The target is an archaeal core-binding (CB) domain-containing protein, with the sequence: MLDLHRYGAKYESGKRFVLNSSLSQHNKDLILKFDQHMQLIGVGKPRIMKYFDKITRLGIWLNKDFEQATKEDIEKVVISIHQRIDLAKATKIDYNIILKRFYKWLLGHEEEYPRQVKWLKTLG

The starting binder is a nanobody (VHH), with the sequence: EVQLVESGGGLVQAGESLRLSCAASGSLSNIKRMGWYRQPPGKQREGVAAIFDDGYTIYAESVKGRFAISKANAKNTVYLQMNSLRPEDTAVYYCKVEDDVGSYWGQGTQVTVSS

Backbone model:
Amino acid sequence: MLDLHRYGAKYESGKRFVLNSSLSQHNKDLILKFDQHMQLIGVGKPRIMKYFDKITRLGIWLNKDFEQATKEDIEKVVISIHQRIDLAKATKIDYNIILKRFYKWLLGHEEEYPRQVKWLKTLG
Amino acid sequence: EVQLVESGGGLVQAGESLRLSCAASGSLSNIKRMGWYRQPPGKQREGVAAIFDDGYTIYAESVKGRFAISKANAKNTVYLQMNSLRPEDTAVYYCKVEDDVGSYWGQGTQVTVSS
Repeated sequence: MLDLHRYGAKYESGKRFVLNSSLSQHNKDLILKFDQHMQLIGVGKPRIMKYFDKITRLGIWLNKDFEQATKEDIEKVVISIHQRIDLAKATKIDYNIILKRFYKWLLGHEEEYPRQVKWLKTLG
Repeated sequence: EVQLVESGGGLVQAGESLRLSCAASGSLSNIKRMGWYRQPPGKQREGVAAIFDDGYTIYAESVKGRFAISKANAKNTVYLQMNSLRPEDTAVYYCKVEDDVGSYWGQGTQVTVSS
């Protein structure tokens, strides 16, 4: 299991974080399908492992199936993230980027983000 | 050279049902996901339902419990059963197919629900 390639071990650790989390099996399954999608389009494992942590936390905070979250649900979570003094500005922007990319794959299409996340700012 | 042919749209009264079909043909690779989107008058296109290659389904909040997506793998066909239709379901409905290579869209079929 462990090897000399630190990124492979970190990716597997991130995947275990998802699987061992308090998320519903429904939301775990969606995160794993998003993982497969990212690998298919050539996203490297270091980037995918960063997504595992943040999207798991977003799912816990939303506390509902990802595709059932309304714009209002996501607004509440994003406001709560942006009010945290223990998070760097770059981390807050990363949550917005991840929300937009995940929801584009889940409910959007290539040229448009869905209304649930279209409003989020992602420029650093 | 992938073609998606949608059918089953039309004009119905509120509370009635329609069944949409979308048949995919041409140079498809391994299909990963098939789904339905809709564009209501004057609004952006929005996701309605999707089915993955393993049969896993998702539904938008606005249609869950009323719509059912299914597929026939041997025919590369995806269906949308739309029950208890409401005037706000009025839209052009598009099928989308995603395979290993890319994404493909149908030309759309009109669904109009009158009160």

Residues are numbered sequentially along each chain, not by an antibody scheme. All structures and binding outcomes here come from prediction, and none has been measured.

The site combines helices and loops. The binder's CDR2 lies against the target's helical His26, Asp29, Leu30, Lys33, Trp105 and Leu106, and reaches Glu67 and Gln68. Framework and CDR3 residues meet the target's loop from Gly108 to Lys118.

Round 1 tries Y56R+I58L. The binder's Tyr56 hydrogen-bonds to the target's His26 and lies against it, Asp29, Leu30 and Lys33, while Ile58 touches the target's Glu67 and Leu106. The predicted advantage goes heavily to the starting design. The variant finds no reliable pose, perhaps because arginine brings positive charge close to the target's Lys33.

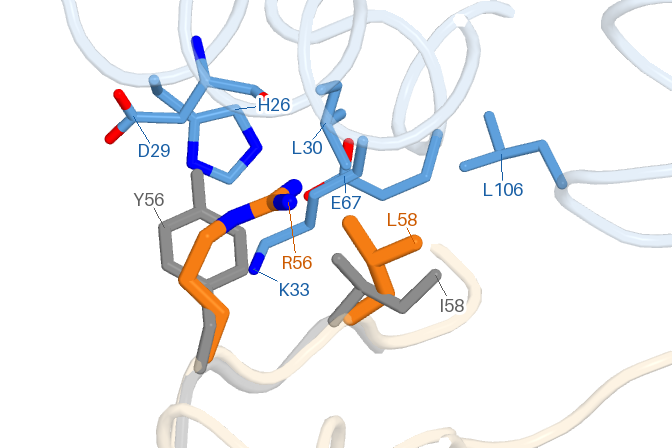
Y56R+I58L overlaid on the earlier pose near the target's His26, Lys33 and Leu106, with old side chains gray, new ones orange and target residues blue. The close-ups each come from a single predicted structure, whose polar contacts are dashed; a bond that most other predictions lack is treated as absent in the text.

Round 2 tests F52L+D54S in CDR2. Phe52 rests on the target's Lys33 and Trp105, and Asp54 forms a salt bridge with that lysine. The modelled hold is far looser, with no dependable placement. Losing both a ring and a charge probably leaves the lysine poorly partnered.

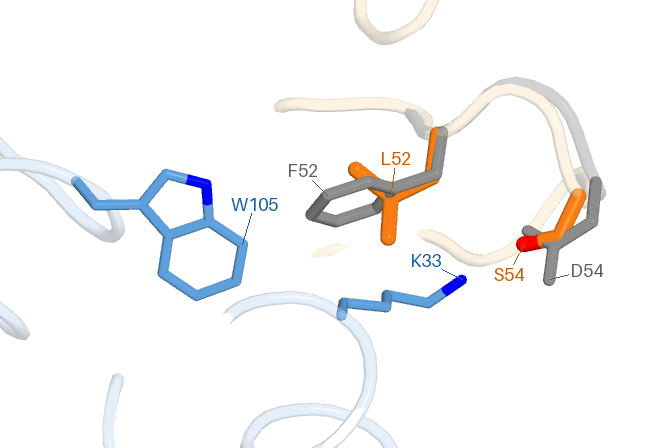
F52L+D54S overlaid on the earlier pose beside the target's Lys33 and Trp105.

Round 3 makes R33W+Y56F. Arg33, in CDR1, hydrogen-bonds to the backbone of the target's Trp105 and Leu106, and Tyr56 bonds to the target's His26. The variant is predicted to be a badly compromised binder. No clear complex emerges. Tryptophan probably cannot reproduce arginine's bonds, and phenylalanine lacks tyrosine's hydroxyl, but the two effects cannot be separated.

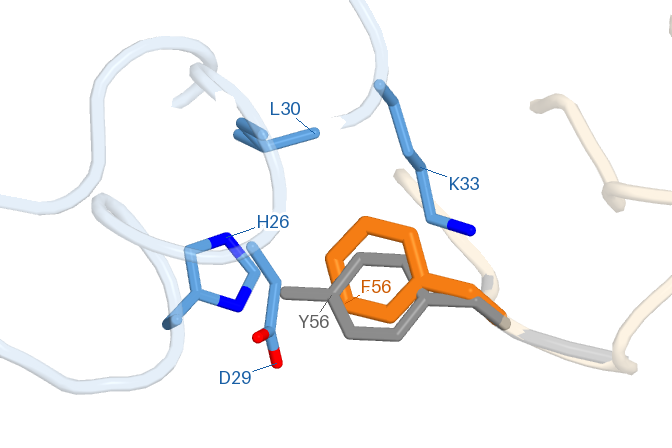
Y56F overlaid on the earlier pose among the target's His26, Asp29, Leu30 and Lys33.

Round 4 applies F52Y+D54E to the ring and the acid that flank the target's Lys33. The pair renders the binder much less sticky in the prediction, and its position becomes uncertain. Both replacements are conservative, which suggests little room for an extra hydroxyl, a longer acid, or both.

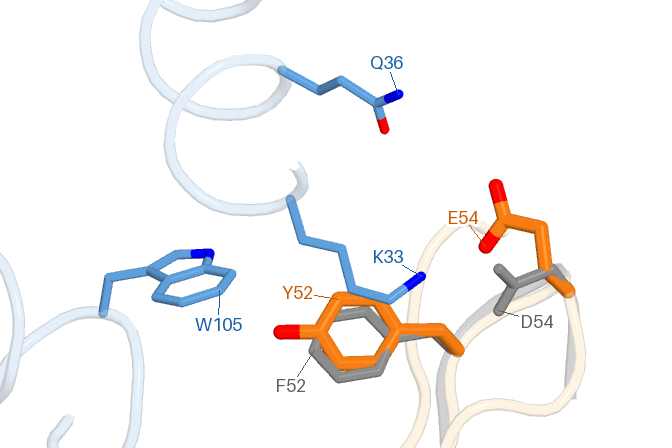
F52Y+D54E overlaid on the earlier pose near the target's Lys33, Gln36 and Trp105.

Round 5 introduces R33E+Y56M, replacing the partners of the target's Trp105–Leu106 backbone and His26. This greatly weakens predicted binding and leaves no trustworthy pose. Glutamate cannot donate hydrogen bonds to backbone carbonyls as arginine can, which may contribute.

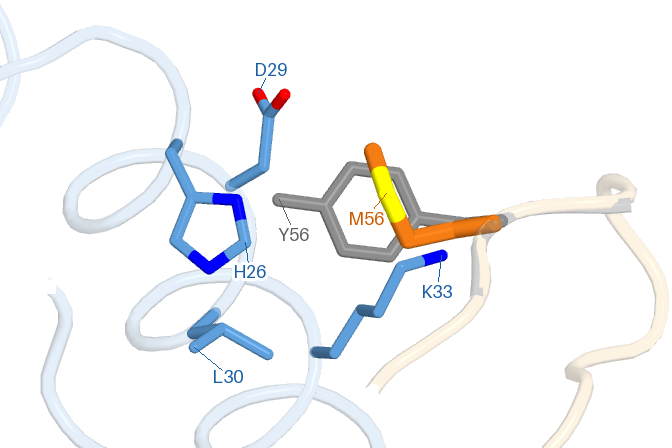
Y56M overlaid on the earlier pose among the target's His26, Asp29, Leu30 and Lys33.

Round 6 tries K32R+Y59N. Lys32, in CDR1, has no lasting target contact, and Tyr59, in CDR2, bonds through its backbone to the target's Gln68. The predicted advantage goes heavily to the variant, which becomes the best design so far, and both replacements carry forward.

Arg32 now rests on the target's Leu40, and Asn59 keeps the backbone bond. The binder's Gln44 gains contact with the target's Glu112, while its Lys64 loses a salt bridge to the target's Asp65. Arginine's broad, flat end may cover leucine better than lysine does, though either replacement could account for the gain.

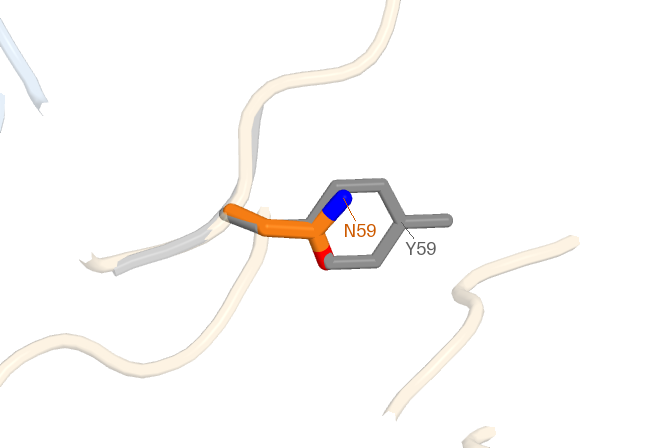
Y59N, with no target residue close enough to be drawn.

Round 7 tests R32S+D54E, at the positions touching the target's Leu40 and Lys33. Judged against the best design so far, the computed hold is far looser, and no pose is convincing. Serine is probably too short to reach the leucine, and glutamate may misplace the charge facing the lysine.

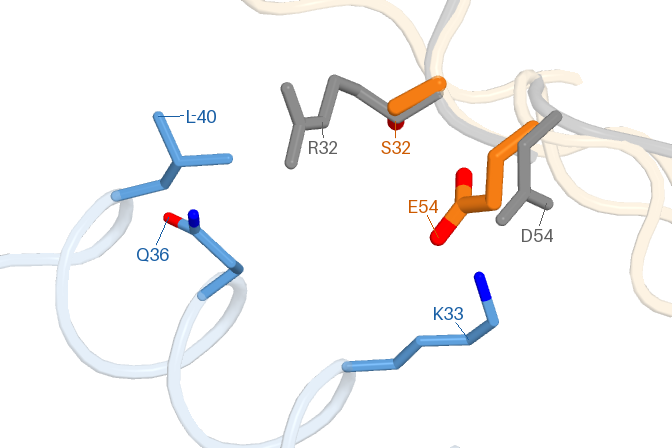
R32S+D54E overlaid on the earlier pose near the target's Lys33, Gln36 and Leu40.

Round 8 makes Y56T+I58W. Tyr56 covers the target's helix around Leu30, and Ile58 now touches the target's Leu30 as well as Glu67 and Leu106. The variant is modelled as a severely compromised binder with no settled placement. Threonine may cover too little of the helix, or tryptophan may crowd the leucines.

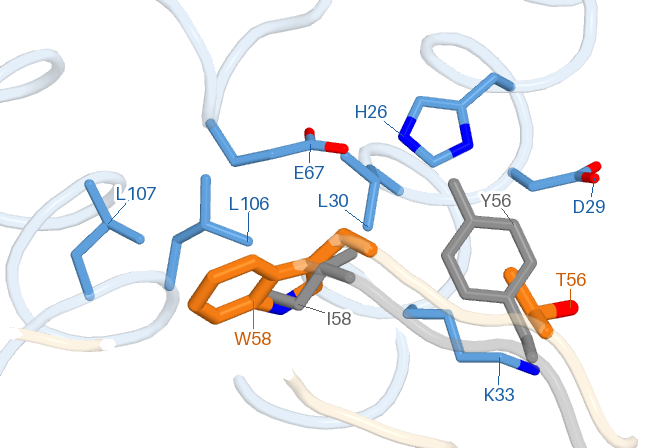
Y56T+I58W near the target's His26, Leu30, Glu67 and Leu106.

Round 9 applies R33I+F52M to two residues that contact the target's Trp105, one at its backbone and one by packing. The binder is predicted to become much less sticky, and the complex is poorly defined. Isoleucine's side chain offers no hydrogen bonds, and flexible methionine may be a poor substitute for a flat ring.

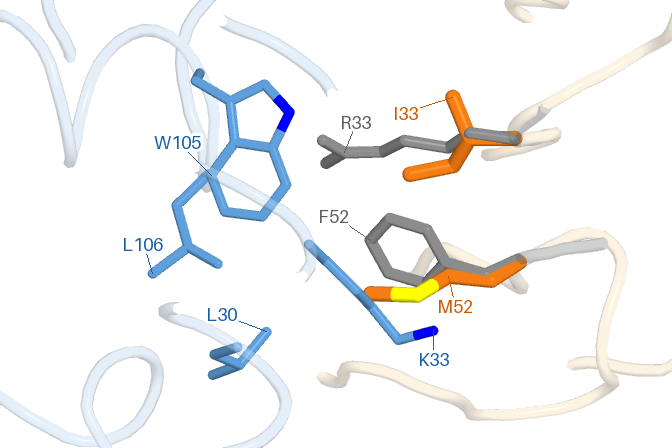
R33I+F52M overlaid on the earlier pose near the target's Leu30, Lys33, Trp105 and Leu106.

Round 10 introduces D54A+D100E. Asp54 pairs with the target's Lys33, while Asp100, in CDR3, only grazes the target's Leu40. Predicted binding weakens sharply, with no reliable pose. Removing the salt bridge seems the likelier cause, although it is not tested alone.

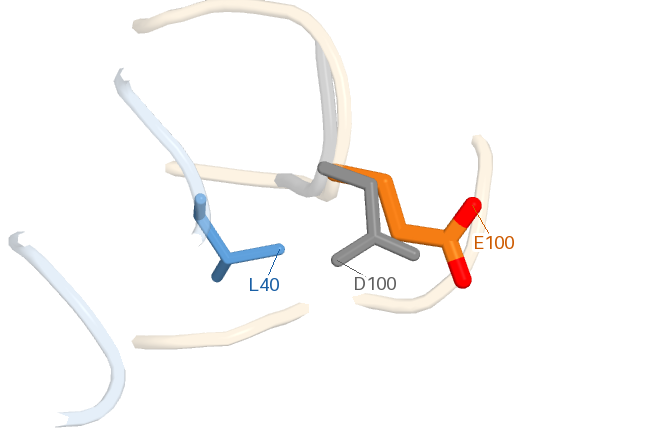
D100E overlaid on the earlier pose beside the target's Leu40.

Round 11 tries R32I+I58Q. Arg32 lies on the target's Leu40, and Ile58 on its Leu30, Glu67 and Leu106. The best design so far has a large predicted advantage. The variant docks differently, with Ile32 against the target's Phe17, Asn20 and Ser21, and Gln58 bonded to its Ser13. Polar glutamine may suit the original leucine patch poorly, and isoleucine lacks arginine's reach.

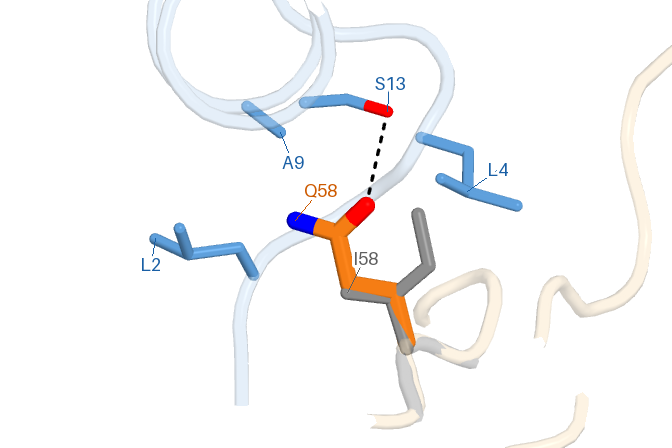
I58Q near the target's Leu2, Leu4, Ala9 and Ser13, with the old binder overlaid on the new pose.

Round 12 tests F52L+D100G, changing the ring on the target's Lys33 and Trp105 and the acid at the edge of its Leu40. The expected hold is far looser, and the placement is uncertain. Leucine at 52 has now fared poorly with Asp54 intact too, hinting that hydrophobicity alone is insufficient, though glycine could also unsettle CDR3.

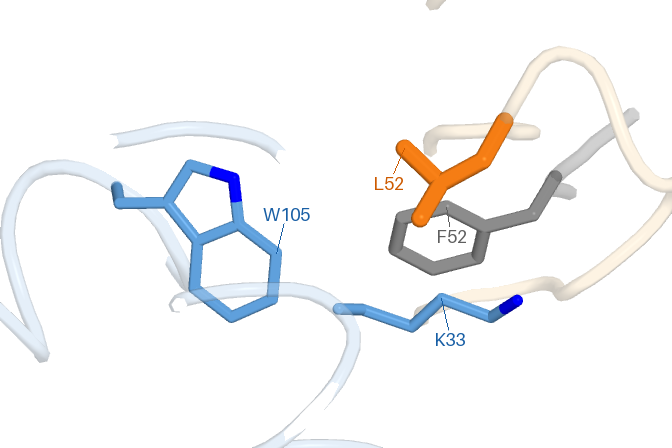
F52L beside the target's Lys33 and Trp105.

Round 13 makes R33N+Y56L. Arg33 bonds to the backbone of the target's Trp105 and Leu106, and Tyr56 to its His26. The variant is predicted to be a much poorer binder and finds no clear pose. Asparagine can donate hydrogen bonds but may be too short to make these, and leucine's side chain makes none.

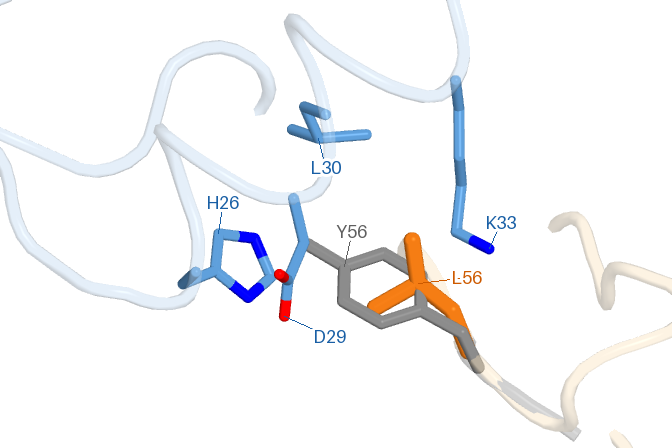
Y56L overlaid on the earlier pose among the target's His26, Asp29, Leu30 and Lys33.

Round 14 applies F52S+D100A, again at the contacts with the target's Lys33, Trp105 and Leu40. The pair makes the binder far less sticky in the model, with no credible docking. Serine probably leaves a gap where the ring sat.

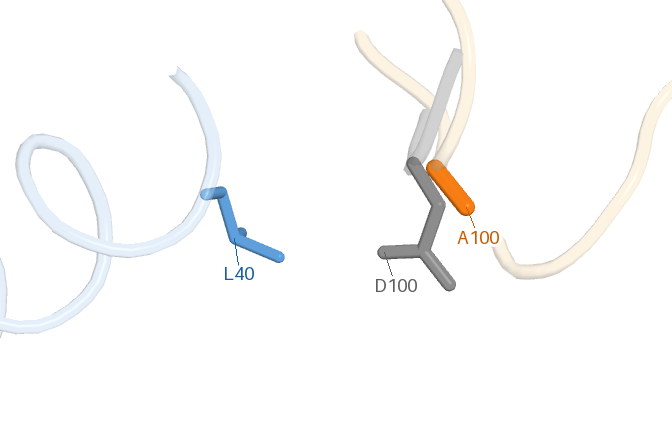
D100A overlaid on the earlier pose beside the target's Leu40.

Round 15 introduces Y56L+V101L. Tyr56 bonds to the target's His26 and covers Asp29, Leu30 and Lys33, while Val101, in CDR3, has no consistent target contact. The pair strengthens predicted binding, and both replacements carry forward in the new best design so far.

Leu56 gives up the target's His26 but keeps the other three contacts, and Leu101 makes no steady contact. The binder's Phe52 gains the target's Leu30, its Arg33 now packs against the target's Trp105, and its Glu46 forms a salt bridge with the target's Arg115. A smaller hydrophobic residue at 56 may let the surfaces settle together, although Leu101 could act indirectly. Since round 13 also contains Y56L, suspicion there shifts toward R33N.

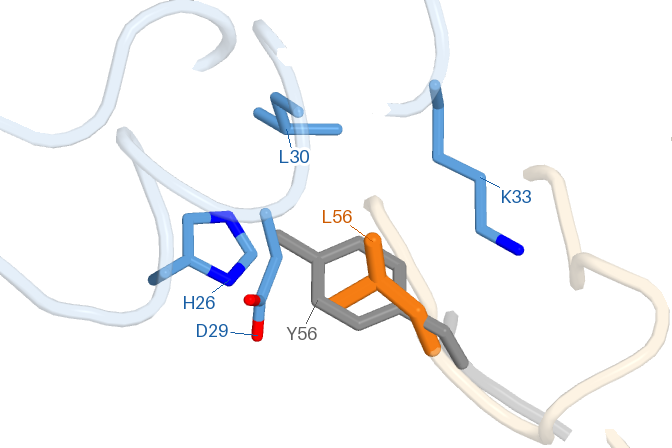
Y56L among the target's His26, Asp29, Leu30 and Lys33.

Round 16 tries R33F+N59H. Arg33 lies against the target's Trp105 and bonds to its backbone, and the backbone of Asn59 bonds to the target's Gln68. The predicted advantage lies strongly with the best design so far. The variant has no dependable pose, plausibly because phenylalanine can pack but cannot supply the hydrogen bond.

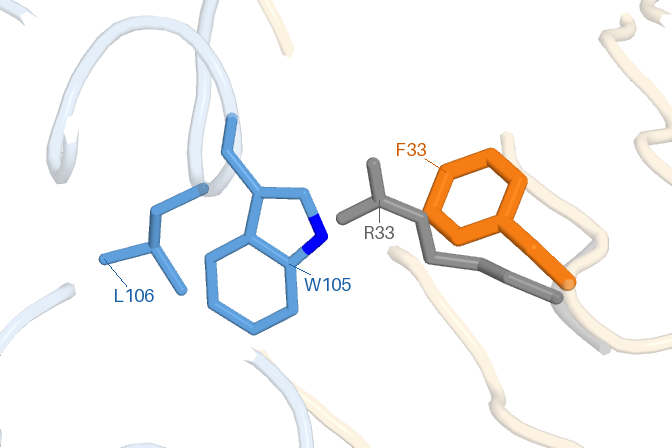
R33F overlaid on the earlier pose beside the target's Trp105 and Leu106.

Round 17 tests I58T+K96G. Ile58 touches the target's Leu30, Glu67 and Leu106, and Lys96, in CDR3, forms a salt bridge with its Glu110. The modelled hold is looser than that of the best design so far.

Thr58 keeps the target's Leu30 and Glu67 but loses Leu106, and Gly96 has no lasting contact. The binder's Ser103 and Gln44 lose the target's Glu110 and Glu112, respectively, while its Arg45 gains a bond to the target's His109 and its own Trp105 meets the target's Glu110. These gains apparently do not repay the lost packing and charge pair.

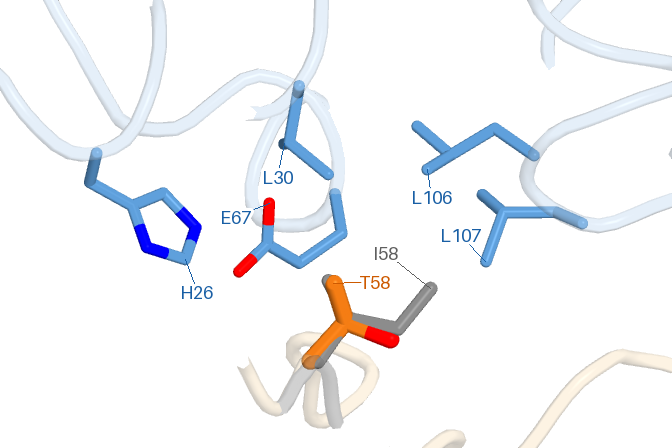
I58T near the target's Leu30, Glu67, Leu106 and Leu107.

Round 18 makes R33G+F52R. Arg33 holds the target's Trp105, and Phe52 rests on its Leu30, Lys33 and Trp105. The variant is predicted to be a severely compromised binder, with no reliable placement. Glycine removes the bonding side chain, and the new arginine may be repelled by the target's lysine.

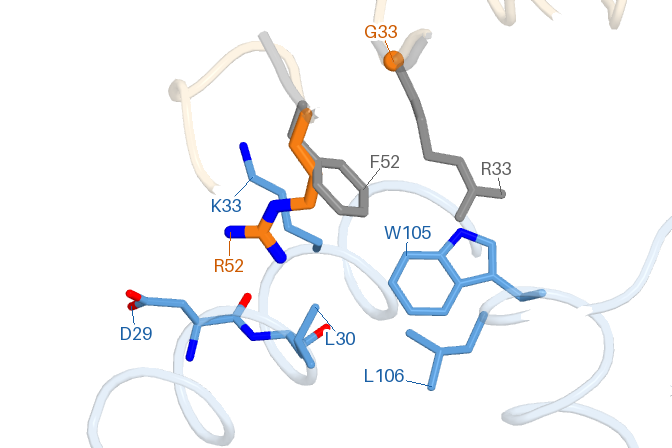
R33G+F52R overlaid on the earlier pose near the target's Leu30, Lys33, Trp105 and Leu106.

The best design overall comes from round 15 and carries K32R+Y56L+Y59N+V101L. Its interface is confidently modelled, and it is predicted to bind far better than the start. Its sequence is: EVQLVESGGGLVQAGESLRLSCAASGSLSNIRRMGWYRQPPGKQREGVAAIFDDGLTINAESVKGRFAISKANAKNTVYLQMNSLRPEDTAVYYCKVEDDLGSYWGQGTQVTVSS

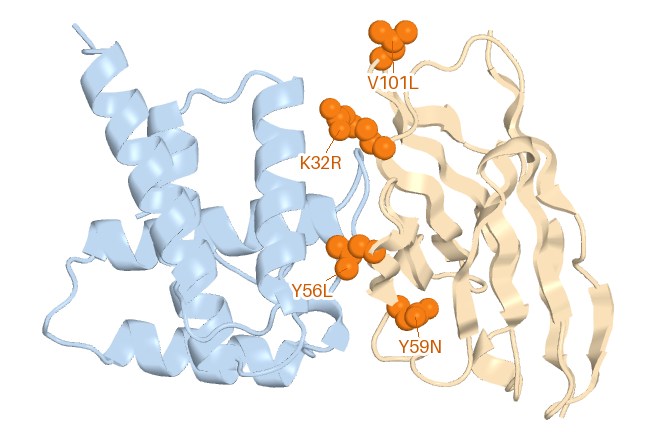
The whole final complex, with the target pale blue, the binder pale orange and side chains that differ from the start as orange spheres.

Because every round changes two residues, the preferences of single positions remain inferences. The predictions favor a hydrophobic CDR2 face over the target's Leu30, Trp105 and Leu106, built from the binder's Phe52, Leu56 and Ile58. Beside it, they favor short acids, with Asp54 and, in the final model, Asp53 pairing with the target's Lys33. In CDR1 they favor long arginines, Arg32 on the target's Leu40 and Arg33 at the backbone of its Trp105.

The favored design also matches charges along the target's loop, with the binder's Lys96 facing Glu110 and its Glu46 facing Arg115. The binder's Tyr37 and Gln44 add hydrogen bonds to that loop, and position 59 reaches the target's Gln68 through its backbone, with either tyrosine or asparagine present.

The predictions disfavor every tested variant that replaces the binder's Arg33, Phe52, Asp54 or Ile58, even conservatively. They also argue against shortening Arg32, removing Lys96 or adding positive charge near the target's Lys33. The hydrogen bonds to the target's His26, by contrast, appear dispensable when the neighboring hydrophobic contacts are kept.